The target, the NAD(P)-binding domain-containing protein from Agaricomycetes: MSKKVVIVGGHGNVSLRLTRLLTPKHTVTSIIRDPAHASDIAAASASPLVLSIEESTPADFAKVFTGQDVVYWSAGAGGKGGEARTKAVDYEGAVKVFDAIEAVEGPKPRLILVSAIDLRDPSKPPPPHYNDADIAMSERIRKAIPAYMHWKYEADKNLAQRTAFKWTILRPGGLTNEPGTGKAAVGRTHITTPISRDDVAKALALLLDREDAATLAIDIVGGDAPLEEALDAAIKKGETDFLY

The starting minibinder, 65 residues long: MKTKEEREKEYLENVKILFMAFEWILNRRDEYDDDDSENSEKELEELTDLFIESFIQPYINYKSQ

Structure prediction before any mutation:
């Protein structure tokens, strides 16, 4: 069944891959900040919409989201521009989009949030399924980019408290540009194995039809299981651990 | 008391973790081409500090043991 989809952060490297997977069957509007990127969106058969996350209001986004079936959030500063930009984009921008979805009159779109693995409260012990390599990698990343880890966690935590619309959080591990394998490890994973952007985009495309993933934060890394089967099993198991 | 071989193995395992974390950070920075070039000089300093912490400093520390 064809769906109407909005992607916030439409020119991101995962987003462009996702767009190409969706547009054969679905209508995609890609929200971008830079009008120079519009031609790349059009080349992927989607409709570009220039709308600044920082400068626009929740009402501006609510108008775009009205009548849409699904919103993907795949935006961020990437750890660039210092803490202020991470807070403004990855946290305040995300929260603005959550508020905008709540403000839609009539049916509200479902949100699929692209986050990152290992976002958690650092004052608590690591998740029990982490091995020594996971713990060491987690500690190194937090030391290097603490603002990114903090503000993206706060955005995920904010979303997890909302009940007015359906949401799912996908939390990929380290990203690569290697060709997709069609395989992954999903759920309570180790965090050291990277995953291709092709496979993350495939997981996001599969989630479009998975409303039974509502209220789940789902970790995904590279692995040996067929991706669709691994994702299906994780959704049916229903484990969600992002508030560690 | 650790042998030389045990100390070398521990160093190499630590370096492997640092490479994985550095790649994670760099690939995440490459995810978006959002243009915040006004902070470019600070960003270069942060990237340089990350490189030193990830690769140079651990080697120096290992050699000083």
């Amino acid at each position: 069944m064809s769906k109407k989809v909005v992607i916030v952060g439409g020119h991101g490297n995962v987003s462009l891959r996702l767009t190409r997977l969706l547009t054969p069957k679905h209508t995609v509007t890609s929200i971008i900040r830079d009008p120079a990127h519009a031609s790349d969106i059009a080349a992927a058969s989607a409709s570009p919409l220039v709308l600044s996350i920082e400068e626009s209001t929740p009402a501006d986004f609510a108008k775009v989201f009205t009548g849409q079936d699904v919103v993907y959030w795949s935006a961020g500063a990437g750890g660039k521009g210092g803490e202020a930009r991470t807070k403004a984009v990855d946290y305040e921008g995300a929260v603005k989009v959550f508020d905008a979805i709540e403000a839609v009159e009539g049916p509200k779109p479902r949100l699929i949030l692209v986050s990152a693995i290992d976002l958690r409260d650092p004052s608590k012990p690591p998740p029990p399924h982490y091995n020594d390599a996971d713990i060491a990698m987690s500690e190194r990343i937090r030391k290097a980019i603490p603002a990114y880890m903090h503000w993206k966690y706060e955005a995920d935590k904010n979303l997890a408290q909302r009940t007015a619309f359906k949401w799912t959080i996908l939390r990929p591990g380290g990203l690569t540009n290697e060709p997709g394998t069609g395989k992954a490890a999903v759920g309570r994973t180790h965090i050291t194995t990277p995953i291709s952007r092709d496979d993350v985009a495939k997981a996001l495309a599969l989630l479009l039809d998975r409303e039974d993933a509502a209220t789940l934060a789902i970790d995904i890394v590279g692995g040996d299981a067929p991706l669709e089967e691994a994702l299906d099993a994780a959704i049916k198991k229903g484990e969600t651990d992002f508030l560690y | 008391m650790k042998t030389k071989e045990e100390r070398e193995k521990e160093y190499l395992e630590n370096v492997k973790i640092l490479f994985m974390a550095f790649e994670w950070i760099l690939n995440r920075r490459d995810e978006y081409d959002d243009d915040d070039s006004e902070n470019s000089e600070k960003e270069l300093e942060e990237l340089t500090d990350l490189f030193i912490e990830s690769f140079i400093q651990p080697y120096i520390n290992y050699k000083s043991q």

The site includes a helical face of the target, running from Ala133 to Tyr148, and several glycine-rich loops, around Gly12, Lys80 and Gly174. The binder meets it with two helices and the loop between them. Every structure and effect on binding here is a model's prediction, presumably a reasonable guess but never a measurement.

Each mutant is compared with the template, the best design up to that point. Changed residues are always the binder's, and the residues they touch are the target's.

The first mutant has leucine in place of Glu31 and tyrosine in place of Glu53. Glu31 hydrogen-bonds to the backbone of the target's Asn13 and Val14 and forms a salt bridge with Arg197, while Glu53 pairs with Arg140. The mutant scores below the template. Leu31 only grazes Gly12, and Tyr53 finds no lasting partner. Neither can pair with arginine, so either could be responsible.

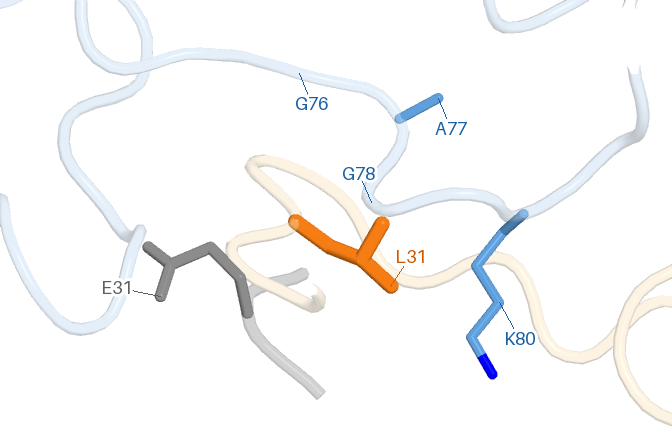
Leucine in place of Glu31 near the target's Gly76 to Gly78 and Lys80, with the old binder overlaid on the new pose, the old side chain gray, the new orange and the target blue. The close-ups each come from a single predicted structure, whose polar contacts are dashed; the description keeps to bonds found in a majority of the models.

Next come leucine in place of Phe22, which has no steady contact, and asparagine in place of Asp30, whose backbone bonds to the target's Asn13. This pair is predicted to bind better, and it becomes the template. Both positions behave as before, and the binder's Ile25 now also touches Ile141. The contacts offer little explanation for the gain.

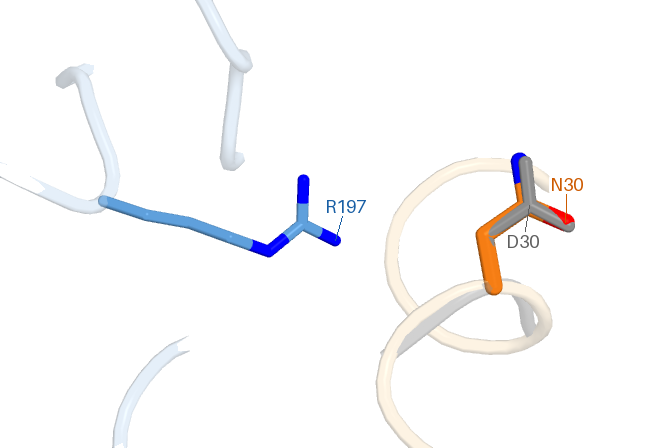
Asparagine in place of Asp30, with the target's Arg197.

Methionine in place of Arg29 is tried with asparagine in place of Tyr32. Arg29 bonds to the Gly79 backbone and lies against Lys80, and the Tyr32 ring rests on Gly12 and the loop from Ser74 to Gly78. The modelled interaction gets weaker. Met29 touches only Gly78, while Asn32 bonds to the Gly76 backbone but gives up the ring's packing. Either loss might matter.

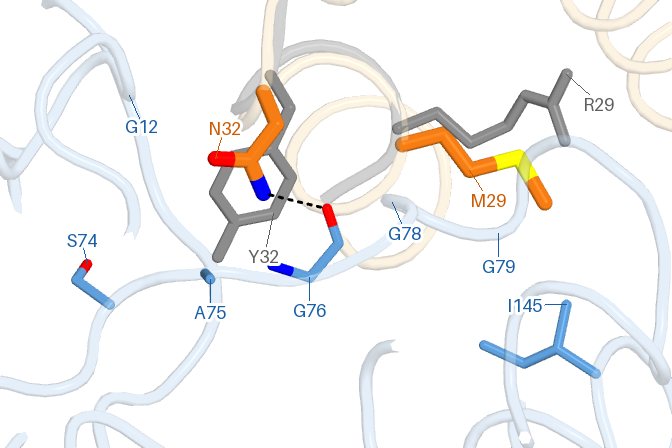
Asparagine in place of Tyr32 and methionine in place of Arg29, with the target's Gly12 and Ser74 to Gly76.

Another mutant combines leucine in place of Ile25, phenylalanine in place of Arg28 and tyrosine in place of Asp33. Ile25 sits against Ile141 and Ile145, and Asp33 brushes the target's His11 and His37. Arg28 hydrogen-bonds to the backbone of Ser115, Pro172 and Gly173. The result scores far below the template, and the model cannot place the binder reliably. Arg28 is a natural suspect, since phenylalanine has no side-chain donor for backbone carbonyls.

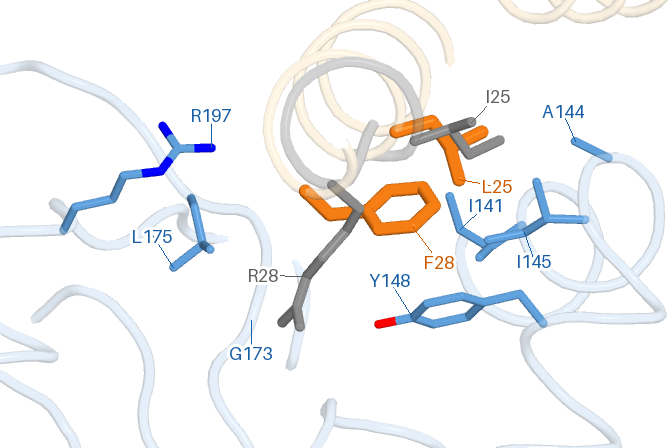
Phenylalanine in place of Arg28 and leucine in place of Ile25, with the target's Ile141, Ile145 and Gly173.

Tyrosine in place of Arg28 comes with methionine in place of Ile25 and methionine in place of Glu43, which forms a salt bridge with Lys80. Predicted binding is much worse, again with no trustworthy pose. A single hydroxyl probably cannot stand in for arginine's fan of donors, though the methionines may contribute.

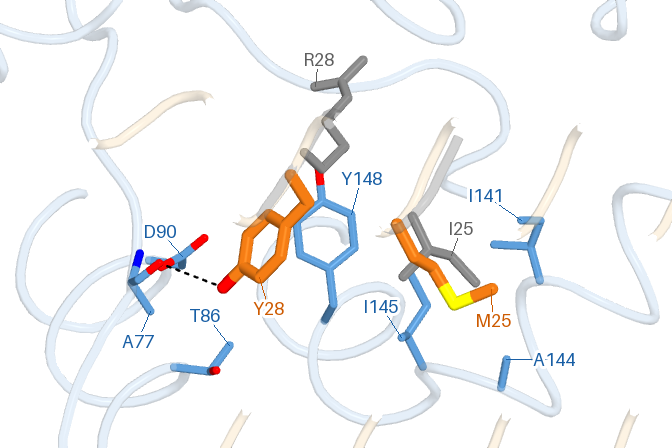
Tyrosine in place of Arg28 and methionine in place of Ile25, with the target's Ile141, Ile145 and Tyr148.

Phenylalanine in place of Arg28 returns, now with tyrosine in place of Asp34, which lightly touches the target's Arg33 and Arg85. The modelled interaction gets far weaker and the pose stays uncertain. Ile25 is intact this time, which leaves the removal of Arg28 as the common thread.

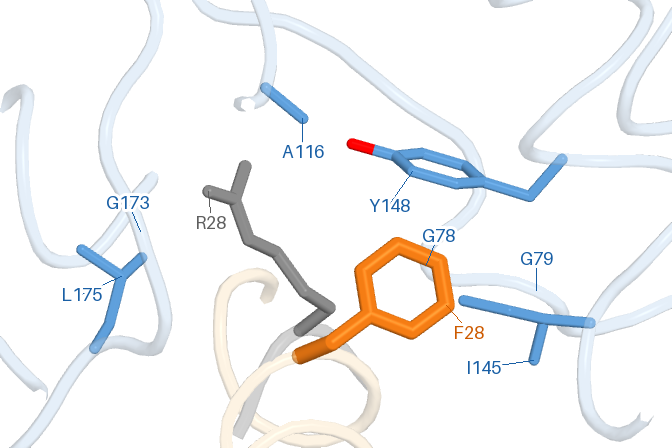
Phenylalanine in place of Arg28, with the target's Ala116, Gly173 and Leu175.

The next mutant has leucine in place of Met20, asparagine in place of Tyr32 and proline in place of Asp33. Met20 touches Met137 and Thr192, Tyr32 still covers the loop around Gly76, and Asp33 makes only glancing contact. It scores above the template, and all three changes are kept. Leu20 stays against Met137, Asn32 bonds to the Gly76 backbone, and Pro33 skims Lys80. Proline may stiffen the binder's loop, though no change is tested alone. Evidently the ring at position 32 is dispensable in this setting.

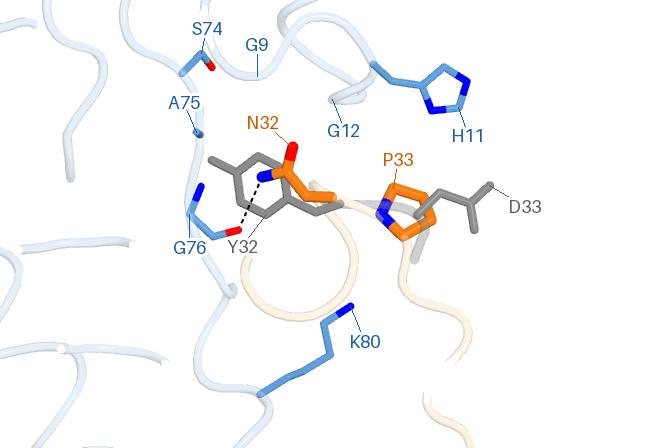
Asparagine in place of Tyr32 and proline in place of Asp33, with the target's Gly12, Gly76 and Lys80.

In the second helix, phenylalanine goes in place of Leu50, which touches Ala144, and glutamate in place of Pro58, which has no steady partner. The mutant is predicted to bind better and takes over as the template. Phe50 covers both Lys143 and Ala144, the binder's Phe51 joins it on Ala144, and Glu58 forms a salt bridge with Arg140. Broader packing, the charge pair and a helix freed of proline could each help.

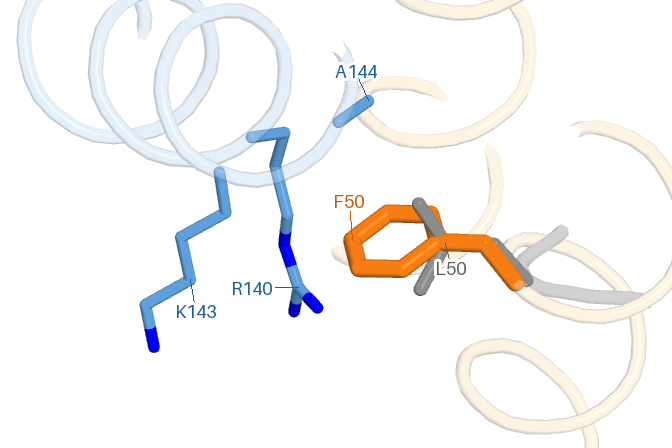
Phenylalanine in place of Leu50, with the target's Arg140, Lys143 and Ala144.

Leucine in place of Glu31 is now paired with isoleucine in place of Glu43. Glu31 still holds Asn13, Val14 and Arg197, and Glu43 now bonds to the backbone of Gly81 and Gly82. This scores far below the template. Leu31 merely brushes Gly78, and Ile43 keeps only its packing against Lys80. Backbone NH groups in these loops probably need acceptors, which hydrocarbon side chains lack.

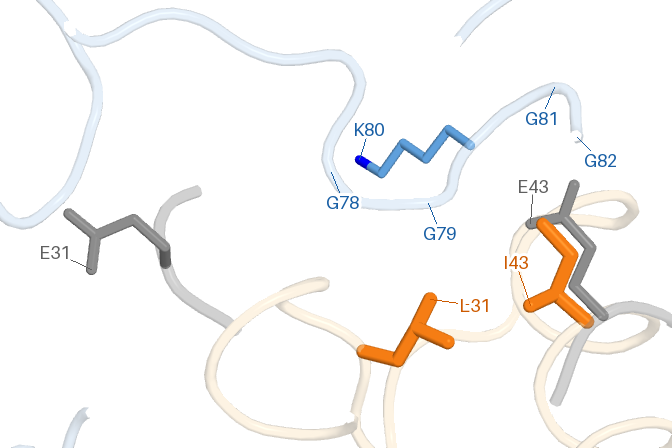
Leucine in place of Glu31 and isoleucine in place of Glu43, with the target's Gly78 to Gly82 and the old binder overlaid on the new pose.

Then come leucine in place of Ala21, methionine in place of Phe50 and threonine in place of Ser54. Ala21 sits just at the reach of Met137, Arg140 and Ile141, Phe50 covers Lys143 and Ala144, and Ser54 grazes Arg140. The modelled interaction weakens. Leu21 packs against alanine's former neighbours, but the binder's Ile25 loses Ile141, and Met50 reaches only Ala144. The larger residue at 21 may crowd the helices apart.

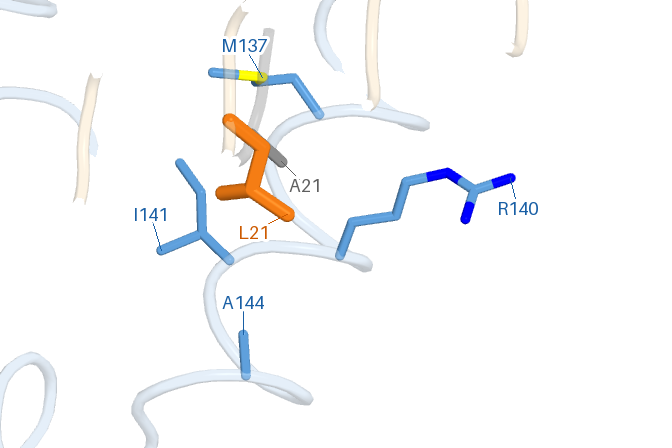
Leucine in place of Ala21, with the target's Met137, Arg140 and Ile141.

Isoleucine in place of Arg28 is combined with tyrosine in place of Asp34 and tryptophan in place of Leu47. Arg28 has its usual backbone partners, Asp34 now bonds to the target's His37, and Leu47 brushes Ala144. The mutant is predicted to bind far worse. Ile28 touches Gly78 and Tyr148, Tyr34 finds new packing, and Trp47 makes little contact. Added nonpolar surface apparently cannot repay the arginine's hydrogen bonds.

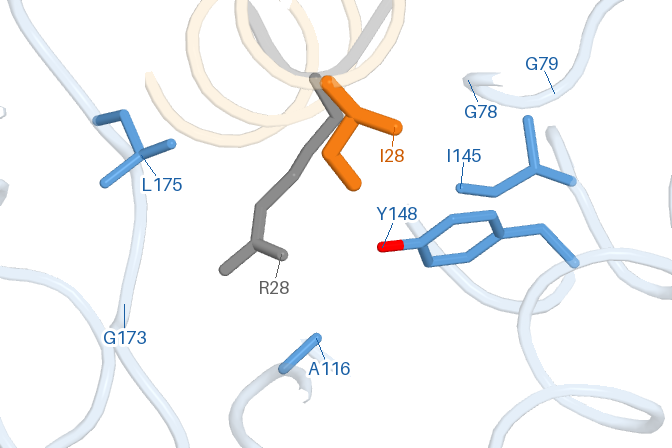
Isoleucine in place of Arg28, with the target's Gly78, Tyr148 and Gly173.

Lysine in place of Asn32 and threonine in place of Glu43 alter residues that bond to the target's backbone, at Gly76 and at Gly81 and Gly82 respectively. Together they score far below the template. Lys32 loses the Gly76 bond and lands near the target's Arg33, while Thr43 has no steady contact. Charge repulsion and the lost grip on the loop are both plausible causes.

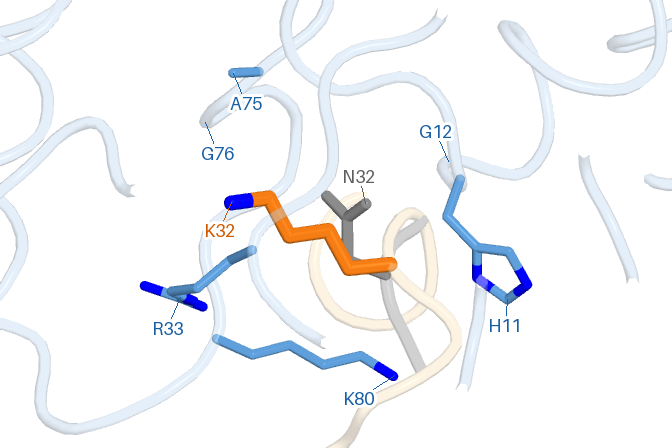
Lysine in place of Asn32, with the target's Arg33, Gly76 and Lys80.

Another mutant carries threonine in place of Asn27, serine in place of Asp34 and aspartate in place of Glu43. Asn27 bonds to Leu175 and Arg197, Asp34 to His37, and Glu43 to Gly81 and Gly82. It scores about level with the template, which stays. Thr27 and Asp43 reproduce the old contacts, while Ser34 lets go of His37. The carboxylate at 43 seems to matter more than its exact reach.

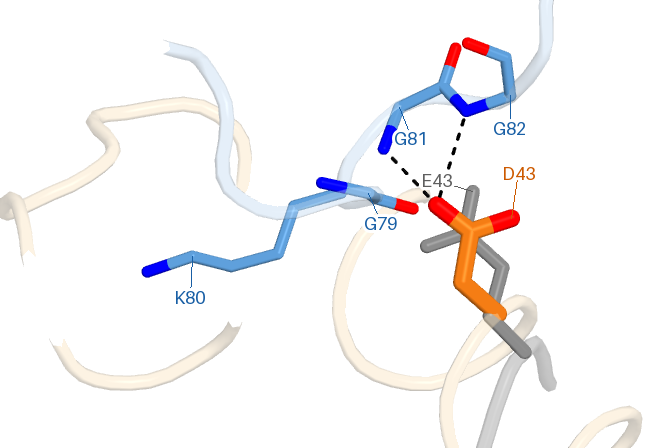
Aspartate in place of Glu43, with the target's Gly79 to Gly82.

Methionine in place of Leu20 joins leucine in place of Trp24 and threonine in place of Glu43. Leu20 touches Met137 and Thr192, Glu43 holds its loop, and Trp24 spans Ala116, Met137, Ile141, Tyr148 and Gly174. The modelled interaction gets much weaker. Met20 keeps the same partners, but Leu24 misses Ala116 and Tyr148, and Thr43 again loses contact. An underfilled pocket is a likely cost, though it cannot be separated from the change at 43.

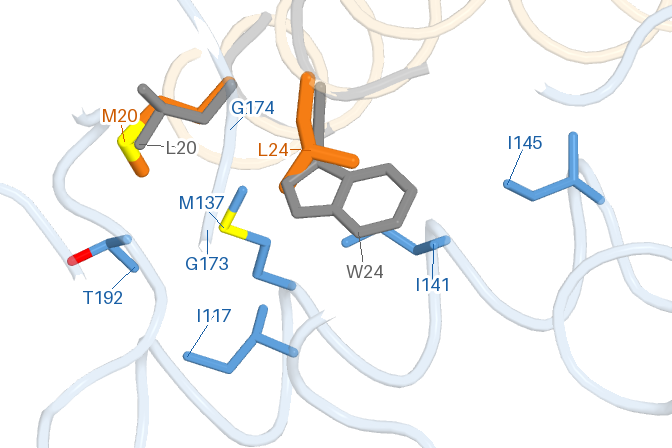
Leucine in place of Trp24 and methionine in place of Leu20, with the target's Met137, Ile141, Gly174 and Thr192.

Asparagine in place of Glu31 is tested with tryptophan in place of Phe50, changing the partner of Asn13, Val14 and Arg197 and the ring over Lys143 and Ala144. This is predicted to bind worse. Asn31 scarcely reaches Asn13, Trp50 lies on Arg140 and Ala144, and the binder's Arg28 loses its bond to Ser115. Polarity alone seems insufficient at position 31.

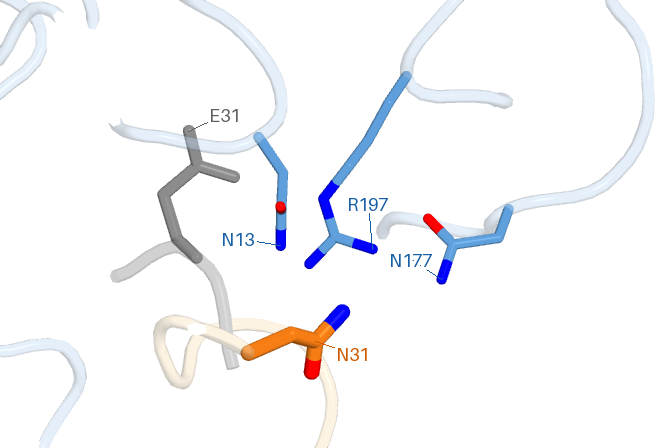
Asparagine in place of Glu31, with the target's Asn13 and Arg197 and the old binder overlaid on the new pose.

Next are glutamine in place of Glu13, methionine in place of Arg29 and methionine in place of Phe50. Glu13 has no steady partner, Arg29 holds Gly79 and Lys80, and Phe50 covers Lys143 and Ala144. Predicted binding is essentially unchanged, so the template remains. Gln13 and Met29 make only faint contacts, and Met50 keeps Ala144. Both methionines can thus be tolerated, which shifts suspicion for the earlier Met50 result toward Leu21 or Thr54.

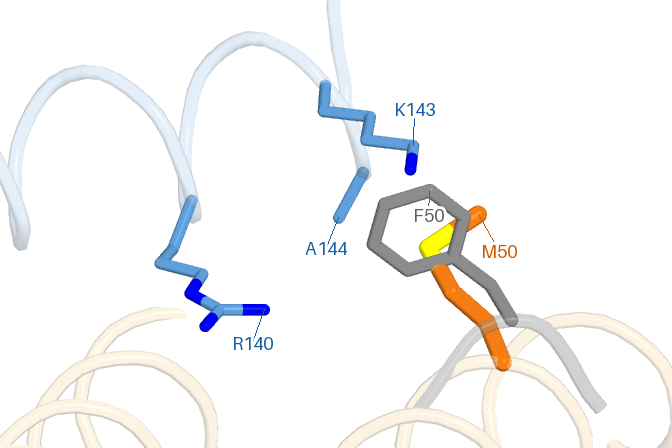
Methionine in place of Phe50, with the target's Arg140, Lys143 and Ala144.

Proline in place of Leu18 comes with aspartate in place of Glu31 and tyrosine in place of Phe50. Leu18 rests on Arg140, and the other two have the partners just described. The mutant scores far below the template. Pro18 still touches Arg140, and Tyr50 only skims its patch. Asp31 keeps the Arg197 salt bridge but loses Asn13 and Val14. It may be too short to serve both sides, and proline may also distort the first helix.

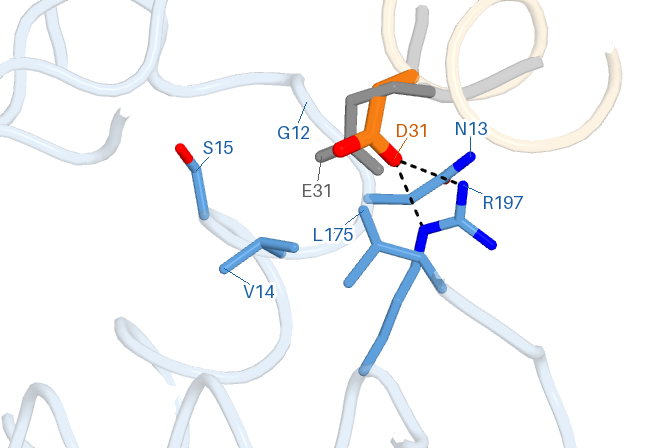
Aspartate in place of Glu31, with the target's Asn13, Val14 and Arg197.

The best design overall carries Leu20, Leu22, Asn30, Asn32, Pro33, Phe50 and Glu58. It scores far above the starting binder, and its modelled interface is confident.

Its sequence: MKTKEEREKEYLENVKILFLALEWILNRRNENPDDDSENSEKELEELTDFFIESFIQEYINYKSQ

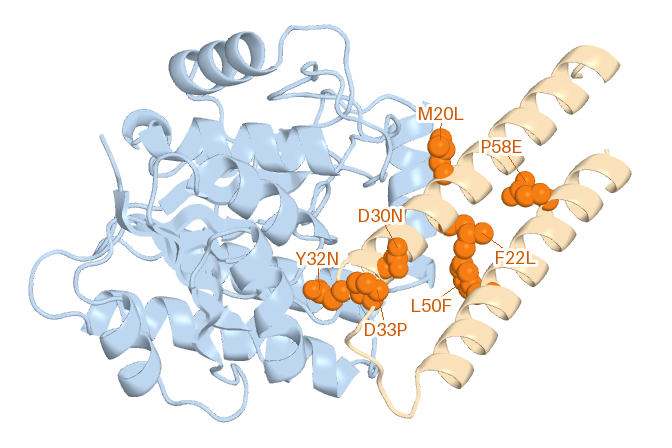
The final complex, with the target pale blue, the binder pale orange and the side chains that differ from the start as orange spheres.

For this target, the predictions favor a binder that satisfies exposed loop backbone next to a hydrophobic patch. They favor arginine at 28, donating to Ser115, Pro172 and Gly173, and glutamate at 31, linking the target's Asn13 and Val14 to Arg197. Position 43 suits either acidic residue, facing Gly81 and Gly82, and 27 accepts asparagine or threonine. On the helical face, they favor tryptophan at 24, flanked by the binder's Ile17, Leu20 and Ile25, with phenylalanine or methionine at 50 over Ala144 and glutamate at 58 near Arg140. Asparagine at 32 with proline at 33 suits the connecting loop.

Because changes came in groups, these preferences are inferences, strongest at 28, 31 and 43. The predictions argue against nonpolar side chains at those positions and, more tentatively, against a smaller residue at 24, extra bulk at 21, a positive charge at 32 and proline within the first helix.